Antibody Fv designs against a Staphylococcaceae DNA-binding protein

The target is a DNA-binding protein from Staphylococcaceae: MFYMIIQTVKKLIDSNIDATTIEKNTGVDASSIRRIRREERTVEKLSFEKGIALYNYQKQLEKENE

The starting Fv, numbered sequentially along each chain: VH: QVQLVQSGAEVKKPGSSVKVSCKASGYKFTLRNIEWVRQAPGQGLEWMGIIRLHSGVTDYNQRFKGRVTITADESTSTAYMELSSLRSEDTAVYYCARLASPALTFLDLWGQGTLVTVSS VL: DIVMTQTPLSLSVTPGQPASISCRSSQSLLLSNGNTLLHWYLQKPGQSPQLLIYELSNRFSGVPDRFSGSGSGTDFTLKISRVEAEDVGVYYCMQSLQVLVTFGQGTKLEIK

Here is the predicted structure of the unmutated complex.
């Protein structure tokens, strides 16, 4: 379960969606997104609240594209 | 048809509160975030805040100093904006608008607007 | 806050003639991926705003091709190649680089 959440958030990190757009849609600060993309922080070290917000956003994106 | 329909005009006294509703139809309510923008008579547009409908997370324009509360009721597909401690300069048309898609940042659909008049 | 400045604030145009509206931002709206988060809205008399141009130069669905947007990271232009009576209203530029969006003051277009 926890592993699958992390993998889903990694899909979002690996996408071309701008960090400011992610913040607009989730409330998770763009600087956290940028640090993970630059490998200065890991997805696993996000707070649970931030991790869930990003997970839900990626799931929302997947539903929109179905 | 895809639309945002807002509650009717209101007249309020200084110091009171107003709560404007915004009912979405024609699309899945939780897939698009709702933002609130106001326009004083003869003036430009001022952003008030956003609610992310899948999570309930909000952000507000700090100019309002905590006087704005944005909420939503998924069961009725309705968003709300409440503005407290009303002043005469809060007289404006209040709009709800939706974010175009989760991957975009612009507003593609607007409600018809709700005139709120604050007078003593 | 990103300040958006429009010029002119009012514009009178003979039908069939071109019109041009400028917008300047206090900081760059250009993303590293090449997108520019600058949008144009038209508010016709008695109506709510409607989207014309998104992300600098893309016409929204149903918008006539006489409308075009262009610009740099901080200087933007909306052009109407041939103004028609239905184009009357107030034009706003908007930035969406930040969660807090800001608009220009508006440019009122009238037919003379």

All structures and all effects of sequence changes described here come from computational prediction, and none is measured.

1. Light-chain V99I lengthens a CDR-L3 valine that rests against target E23 and makes a backbone hydrogen bond to target K24. Predicted affinity turns out lower than for the parent sequence, meaning the best design so far. Isoleucine keeps both contacts, although heavy-chain H54 loses its hydrogen bond to target Q60. The extra bulk may shift the fit, but the local contacts do not explain the drop. Valine stays.

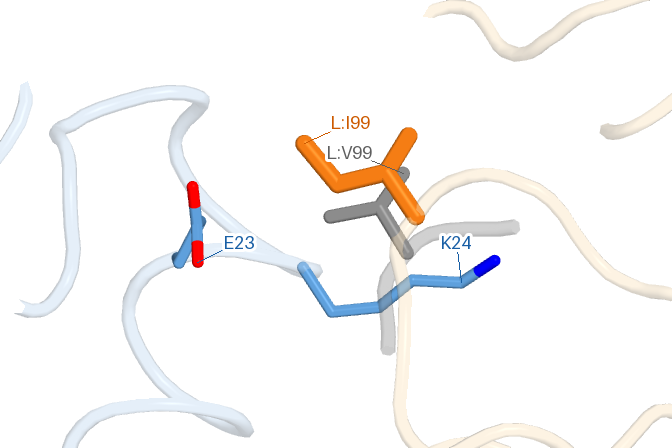
Light-chain V99I beside target E23 and K24, with the old side chain in gray, the new one in orange and target residues in blue. Each close-up shows one of several predicted models, with close polar atoms joined by dashes; the discussion ignores those that don't recur across predictions.

2. Heavy-chain E35R reverses the charge of a CDR-H1 residue that forms a salt bridge with target K24. In the model, this variant seems to bind far less strongly than the parent sequence, and it is dropped. No reliable pose emerges. The likely trouble is that arginine removes the lysine's acidic partner and puts a second positive charge next to it.

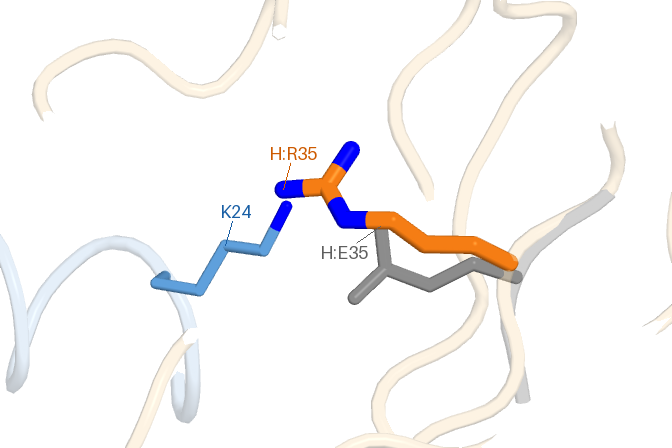
Heavy-chain E35R laid onto the earlier design's pose, with target K24.

3. Heavy-chain L31T puts a smaller, polar side chain on a CDR-H1 residue whose backbone hydrogen bonds to target Q60. The variant is expected to bind about as well as the parent sequence. Threonine makes the same bond, which plausibly depends little on the side chain. Leucine is retained.

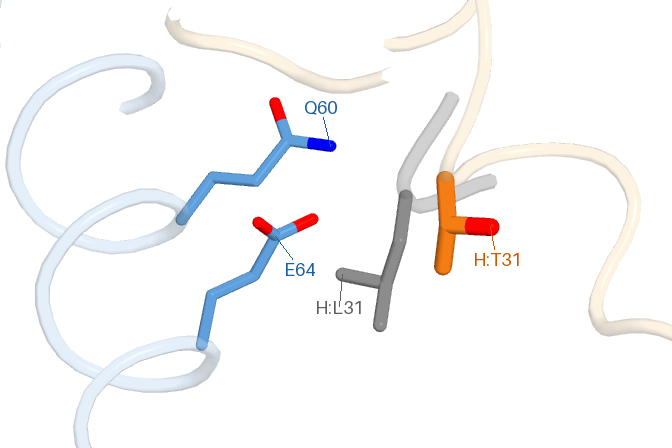
Heavy-chain L31T with target Q60 and E64.

4. Light-chain V99L returns to the valine that contacts target E23 and bonds through its backbone to target K24. Computed affinity comes out below that of the parent sequence. Leucine still meets E23, but the K24 bond disappears, as does the bond from heavy-chain H54 to target Q60. As with isoleucine, a larger side chain seems to disturb the fit, and valine stays.

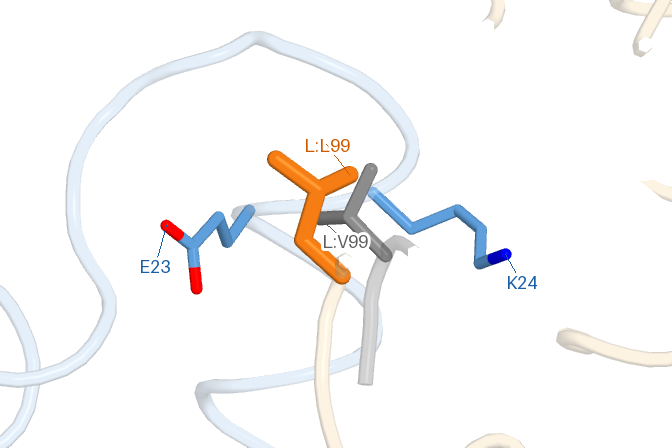
Light-chain V99L with target E23 and K24.

5. Heavy-chain I50Y+A103V enlarges two residues: I50 in CDR-H2 lies against target K24, while A103 in CDR-H3 only grazes target T21, Y57 and L61. The prediction suggests much weaker binding than for the parent sequence, so neither is kept. The model cannot place this variant with confidence. Crowding is a reasonable guess, but either replacement could be responsible.

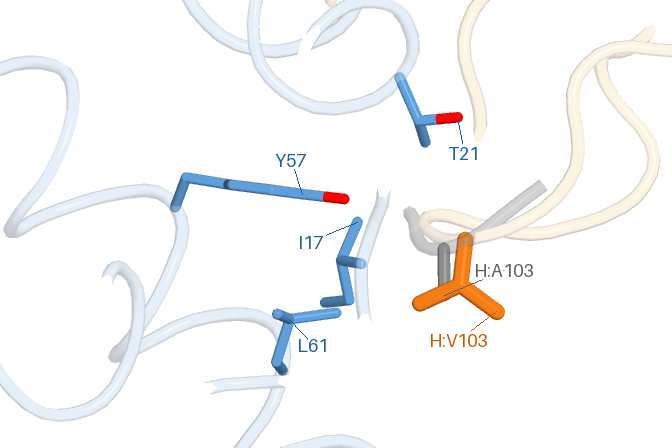
Heavy-chain A103V with target I17, T21, Y57 and L61.

6. Heavy-chain T105N replaces a CDR-H3 threonine nestled against target T21 and K24. The variant is predicted to bind less avidly than the parent sequence and is set aside. Asparagine keeps only the T21 contact. Heavy-chain R52 and light-chain V99 pick up packing against K24, while heavy-chain H54 loses its bond to target Q60. Threonine's compact, methyl-bearing shape probably suits the lysine's hydrocarbon stem better than an amide does.

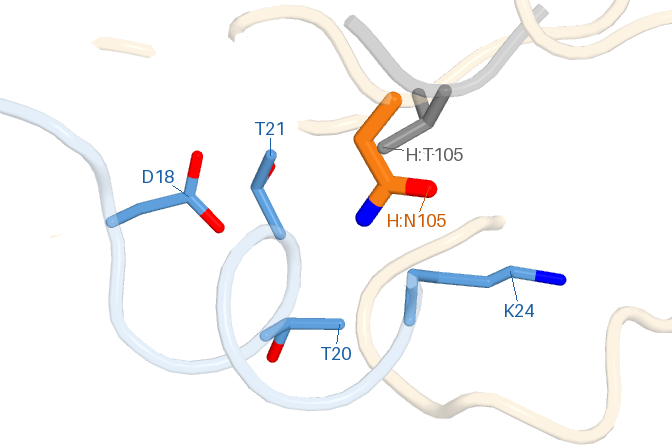
Heavy-chain T105N with target D18, T20, T21 and K24.

7. Light-chain V101D puts an acid in place of a CDR-L3 valine that hardly reaches target K24. Predicted affinity turns out higher, and this design becomes the parent sequence. The aspartate forms a salt bridge with K24, joining heavy-chain E35, and this added charge pairing is the likely benefit. Target N25 also gains hydrogen bonds, one between its backbone and heavy-chain N33 and another with the backbone of heavy-chain L104.

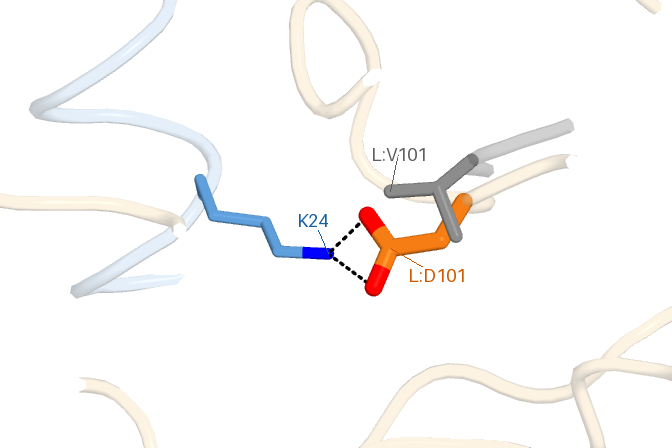
Light-chain V101D with target K24.

8. Heavy-chain N33L+H54Q changes the CDR-H1 asparagine that hydrogen bonds to target N25 and the CDR-H2 histidine that leans on target N56. The modelled variant appears to bind far less strongly than the parent sequence and is discarded. Leucine touches N25 without bonding to it, and glutamine only brushes target Q60. The backbone bonds from heavy-chain L104 to target N25 and from light-chain V99 to target K24 also go. Losing this polar network could explain the result, though the two replacements cannot be separated.

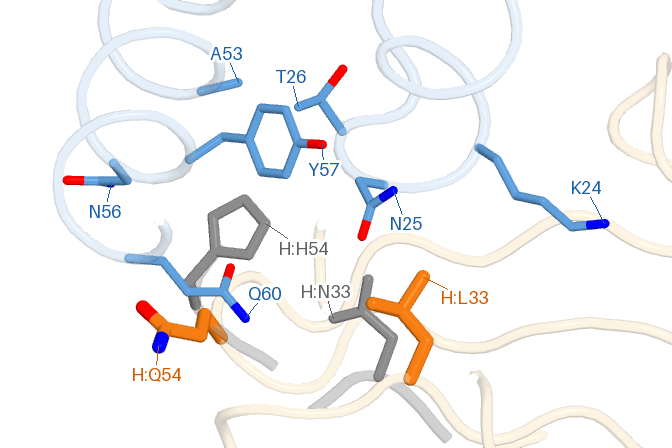
Heavy-chain N33L+H54Q with target residues including K24, N25, N56 and Q60.

9. Heavy-chain A103F places an aromatic ring where alanine lightly touches target T21, Y57 and L61. The variant is expected to bind much less avidly than the parent sequence. Phenylalanine does pack against target L61 and E64, so the contacts alone do not explain the loss. CDR-H3 may need a small residue here to seat properly, which would also fit the design containing A103V. Alanine stays.

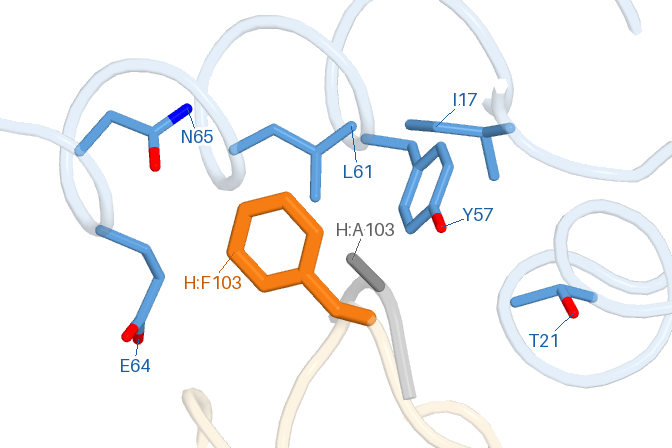
Heavy-chain A103F with target residues including T21, Y57, L61 and E64.

10. Heavy-chain R32Y + light-chain L100P replaces a CDR-H1 arginine paired with target E64 and a CDR-L3 leucine that has no consistent target contact. Computed affinity falls far below that of the parent sequence, and both are dropped. Tyrosine loses the salt bridge and merely skims target Q60, which heavy-chain L31 now packs against. Proline makes no lasting contact either, and neighboring light-chain V99 lets go of target E23 and K24. The lost charge pair, a reshaped CDR-L3, or both may be to blame.

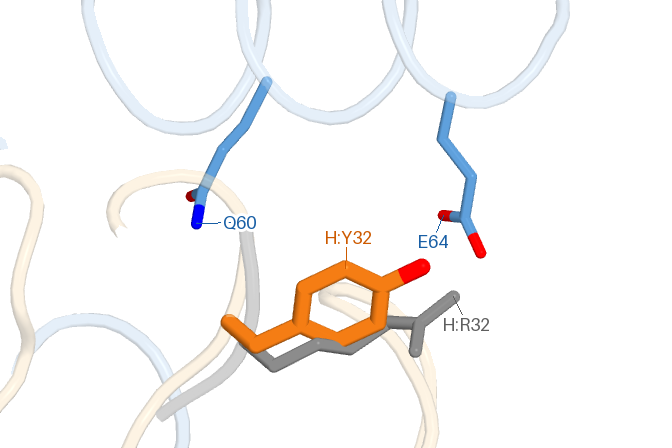
Heavy-chain R32Y with target Q60 and E64.

11. Heavy-chain P102K alters a CDR-H3 proline that sits against target Y57, Q60, L61 and E64 and makes backbone hydrogen bonds to target N25 and Y57. By prediction, the variant binds far less strongly than the parent sequence. Lysine keeps the backbone bonds and adds a hydrogen bond to Q60, but loses L61, while heavy-chain H54 comes off target N56. Proline probably supplies rigidity and nonpolar packing that a flexible, charged side chain cannot, and it is retained.

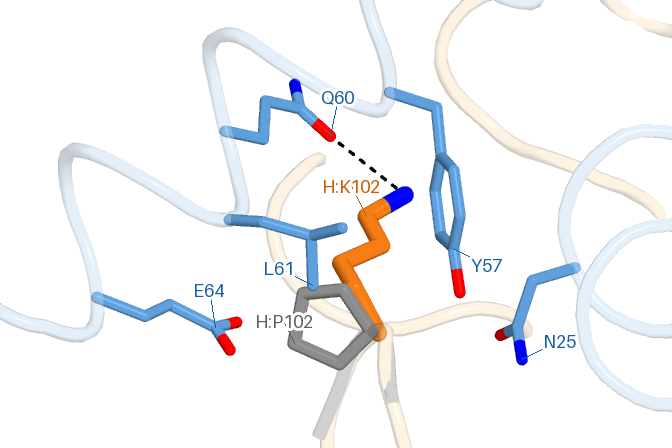
Heavy-chain P102K with target N25, Y57, Q60, L61 and E64.

12. Light-chain V99Y brings an aromatic side chain to the valine position that touches target E23 and bonds to target K24. The variant is predicted to bind far less avidly than the parent sequence and is rejected. Tyrosine lies against both residues but lacks the backbone hydrogen bond. Since isoleucine keeps that bond and still fares worse, excess size is the likelier common explanation for all three replacements.

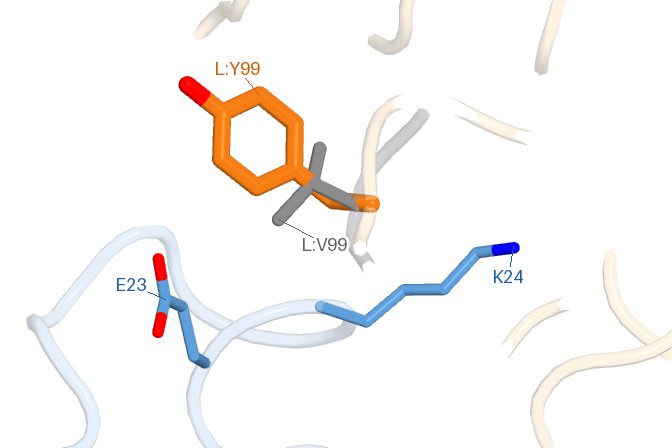
Light-chain V99Y with target E23 and K24.

13. Heavy-chain L99I+L104T changes two CDR-H3 leucines, the first in contact with target K24 and the second bonded through its backbone to target N25. Modelled affinity turns out higher, and both replacements join light-chain V101D in the parent sequence. The contacts are unchanged and offer no explanation. Both new residues branch at the beta carbon, which might steady the loop, but neither can be credited alone.

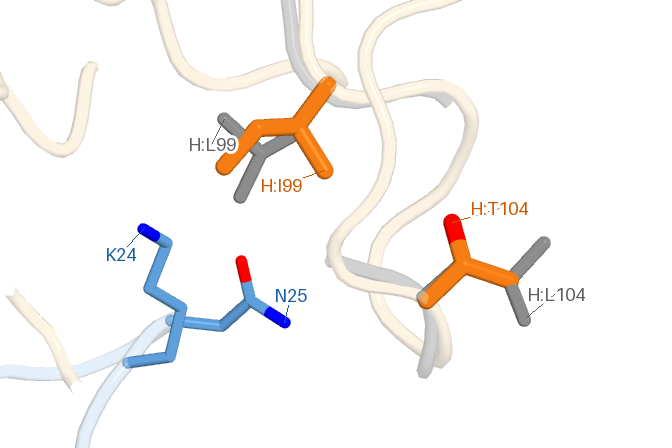
Heavy-chain L99I+L104T with target K24 and N25.

14. Light-chain Q98E adds a negative charge at a CDR-L3 position in marginal contact with target K24. In the model, it seems to bind about as strongly as the parent sequence. Glutamate remains at the fringe of K24 and forms no salt bridge, suggesting that an acid must be well placed to help. Glutamine stays.

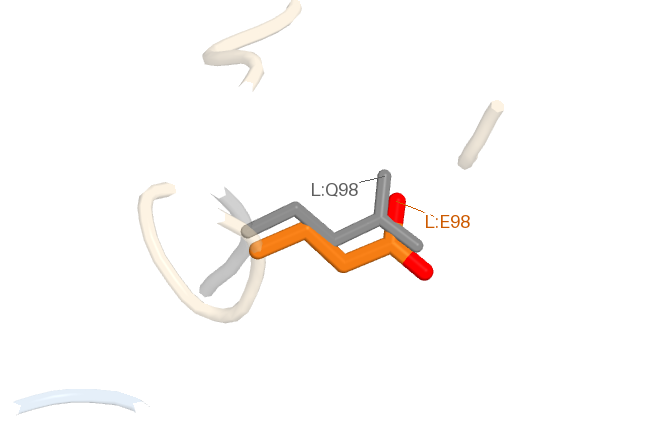
Light-chain Q98E, with no target residue near enough to be drawn.

15. Light-chain N35I swaps a CDR-L1 asparagine with no persistent target contact for a hydrophobic residue. The variant is expected to bind about as well as the parent sequence. Isoleucine does not engage the target either, presumably because the position lies outside the interface, and it is not carried forward.

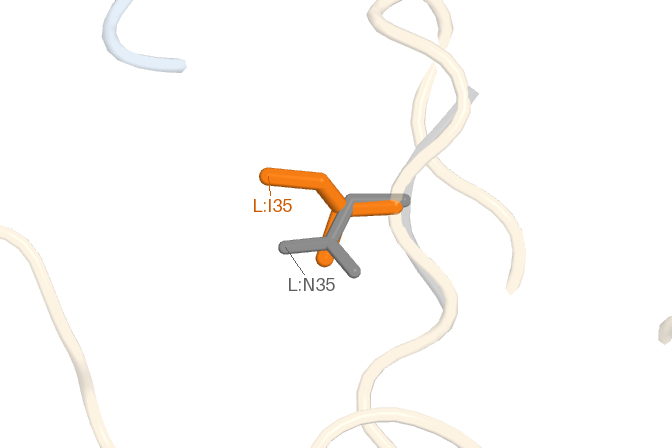
Light-chain N35I, with no target residue close enough to show.

16. Light-chain L31A trims a CDR-L1 leucine that rests on target D18. Predicted affinity is essentially unchanged from the parent sequence. Alanine still touches D18, light-chain N33 now meets target N16, and light-chain L97 gains a backbone hydrogen bond to target T20. Either leucine's bulk matters little or the new contacts offset its removal. Leucine is kept.

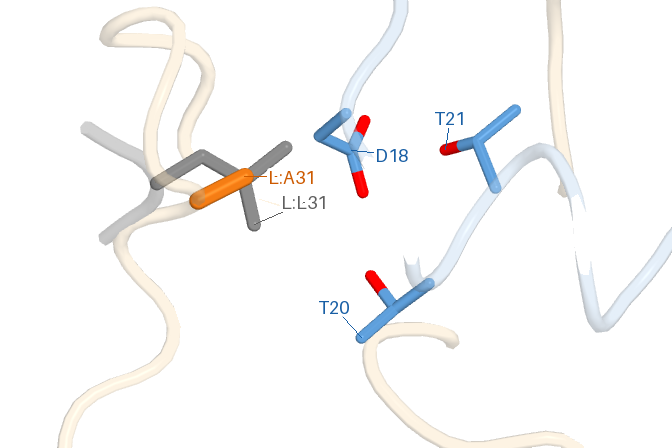
Light-chain L31A with target D18, T20 and T21.

17. Heavy-chain N33R+T104N changes two hydrogen-bonding partners of target N25, one in CDR-H1 and one that uses its backbone in CDR-H3. The computation points to much weaker binding than for the parent sequence, and the pair is dropped. There is no trustworthy pose to inspect. A long, charged arginine may not fit beside N25, but a contribution from T104N cannot be excluded.

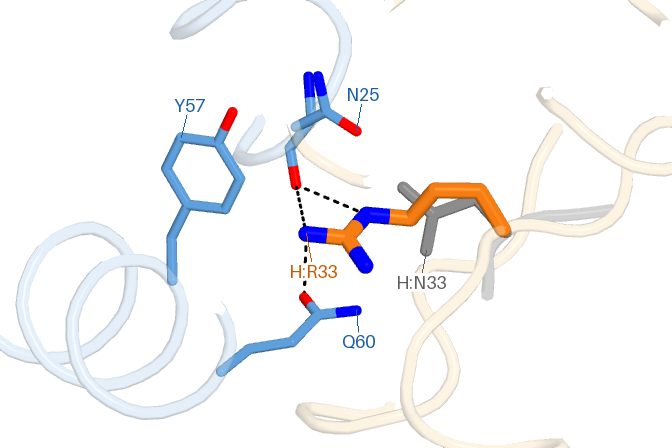
Heavy-chain N33R with target N25, Y57 and Q60.

18. Heavy-chain S55V puts a small hydrophobic residue in place of a CDR-H2 serine that has no regular contact with the target. The variant is predicted to bind more avidly than the parent sequence and is adopted. Valine settles against target A53 and Y57, and covering this nonpolar helix surface is the likely gain. Light-chain L97 also meets target T20, and heavy-chain K28 no longer sits near the like charge of target K63. Meanwhile, heavy-chain N33 loses its bond to the backbone of target N25, and heavy-chain I50 comes away from target K24.

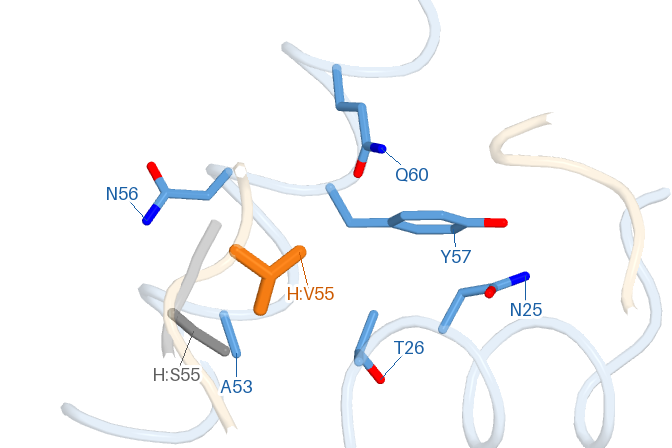
Heavy-chain S55V with target residues including A53, N56 and Y57.

The best design overall carries heavy-chain S55V+L99I+L104T and light-chain V101D. It is predicted to bind far better than the starting Fv, with a confidently modelled interface.

Its sequence: VH: QVQLVQSGAEVKKPGSSVKVSCKASGYKFTLRNIEWVRQAPGQGLEWMGIIRLHVGVTDYNQRFKGRVTITADESTSTAYMELSSLRSEDTAVYYCARIASPATTFLDLWGQGTLVTVSS VL: DIVMTQTPLSLSVTPGQPASISCRSSQSLLLSNGNTLLHWYLQKPGQSPQLLIYELSNRFSGVPDRFSGSGSGTDFTLKISRVEAEDVGVYYCMQSLQVLDTFGQGTKLEIK

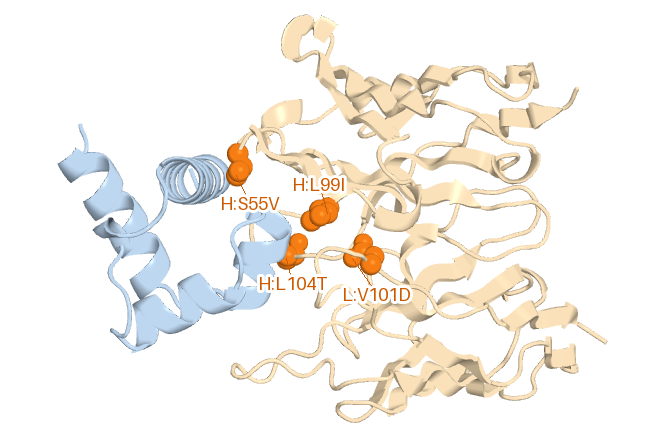
The whole final complex, with the target in pale blue, the binder in pale orange and side chains that differ from the start as orange spheres.

The predictions favor a binder built around target K24 and N25 and the helix face running from A53 to E64. For K24, they favor acids within salt-bridge reach at heavy-chain 35 and light-chain 101, with compact neighbors: threonine at heavy-chain 105 and valine at light-chain 99. Target N25 takes hydrogen bonds from heavy-chain N33 and the backbone of heavy-chain 102 and 104. Heavy-chain I99 and T104 are favored as a pair.

Along the helix, the predictions prefer valine at heavy-chain 55 for target A53 and Y57, proline at heavy-chain 102, and a small residue at heavy-chain 103. Heavy-chain R32 pairs with target E64 and heavy-chain H54 covers target N56 and Q60, though the case for keeping these two and heavy-chain N33 rests on combined replacements.

The changes to avoid, by these predictions, are a positive charge at heavy-chain 35, extra bulk at light-chain 99 or heavy-chain 103, and disruption of the hydrogen bonds around target N25. The replacements tried at heavy-chain 31 and light-chain 31, 35 and 98 make little predicted difference.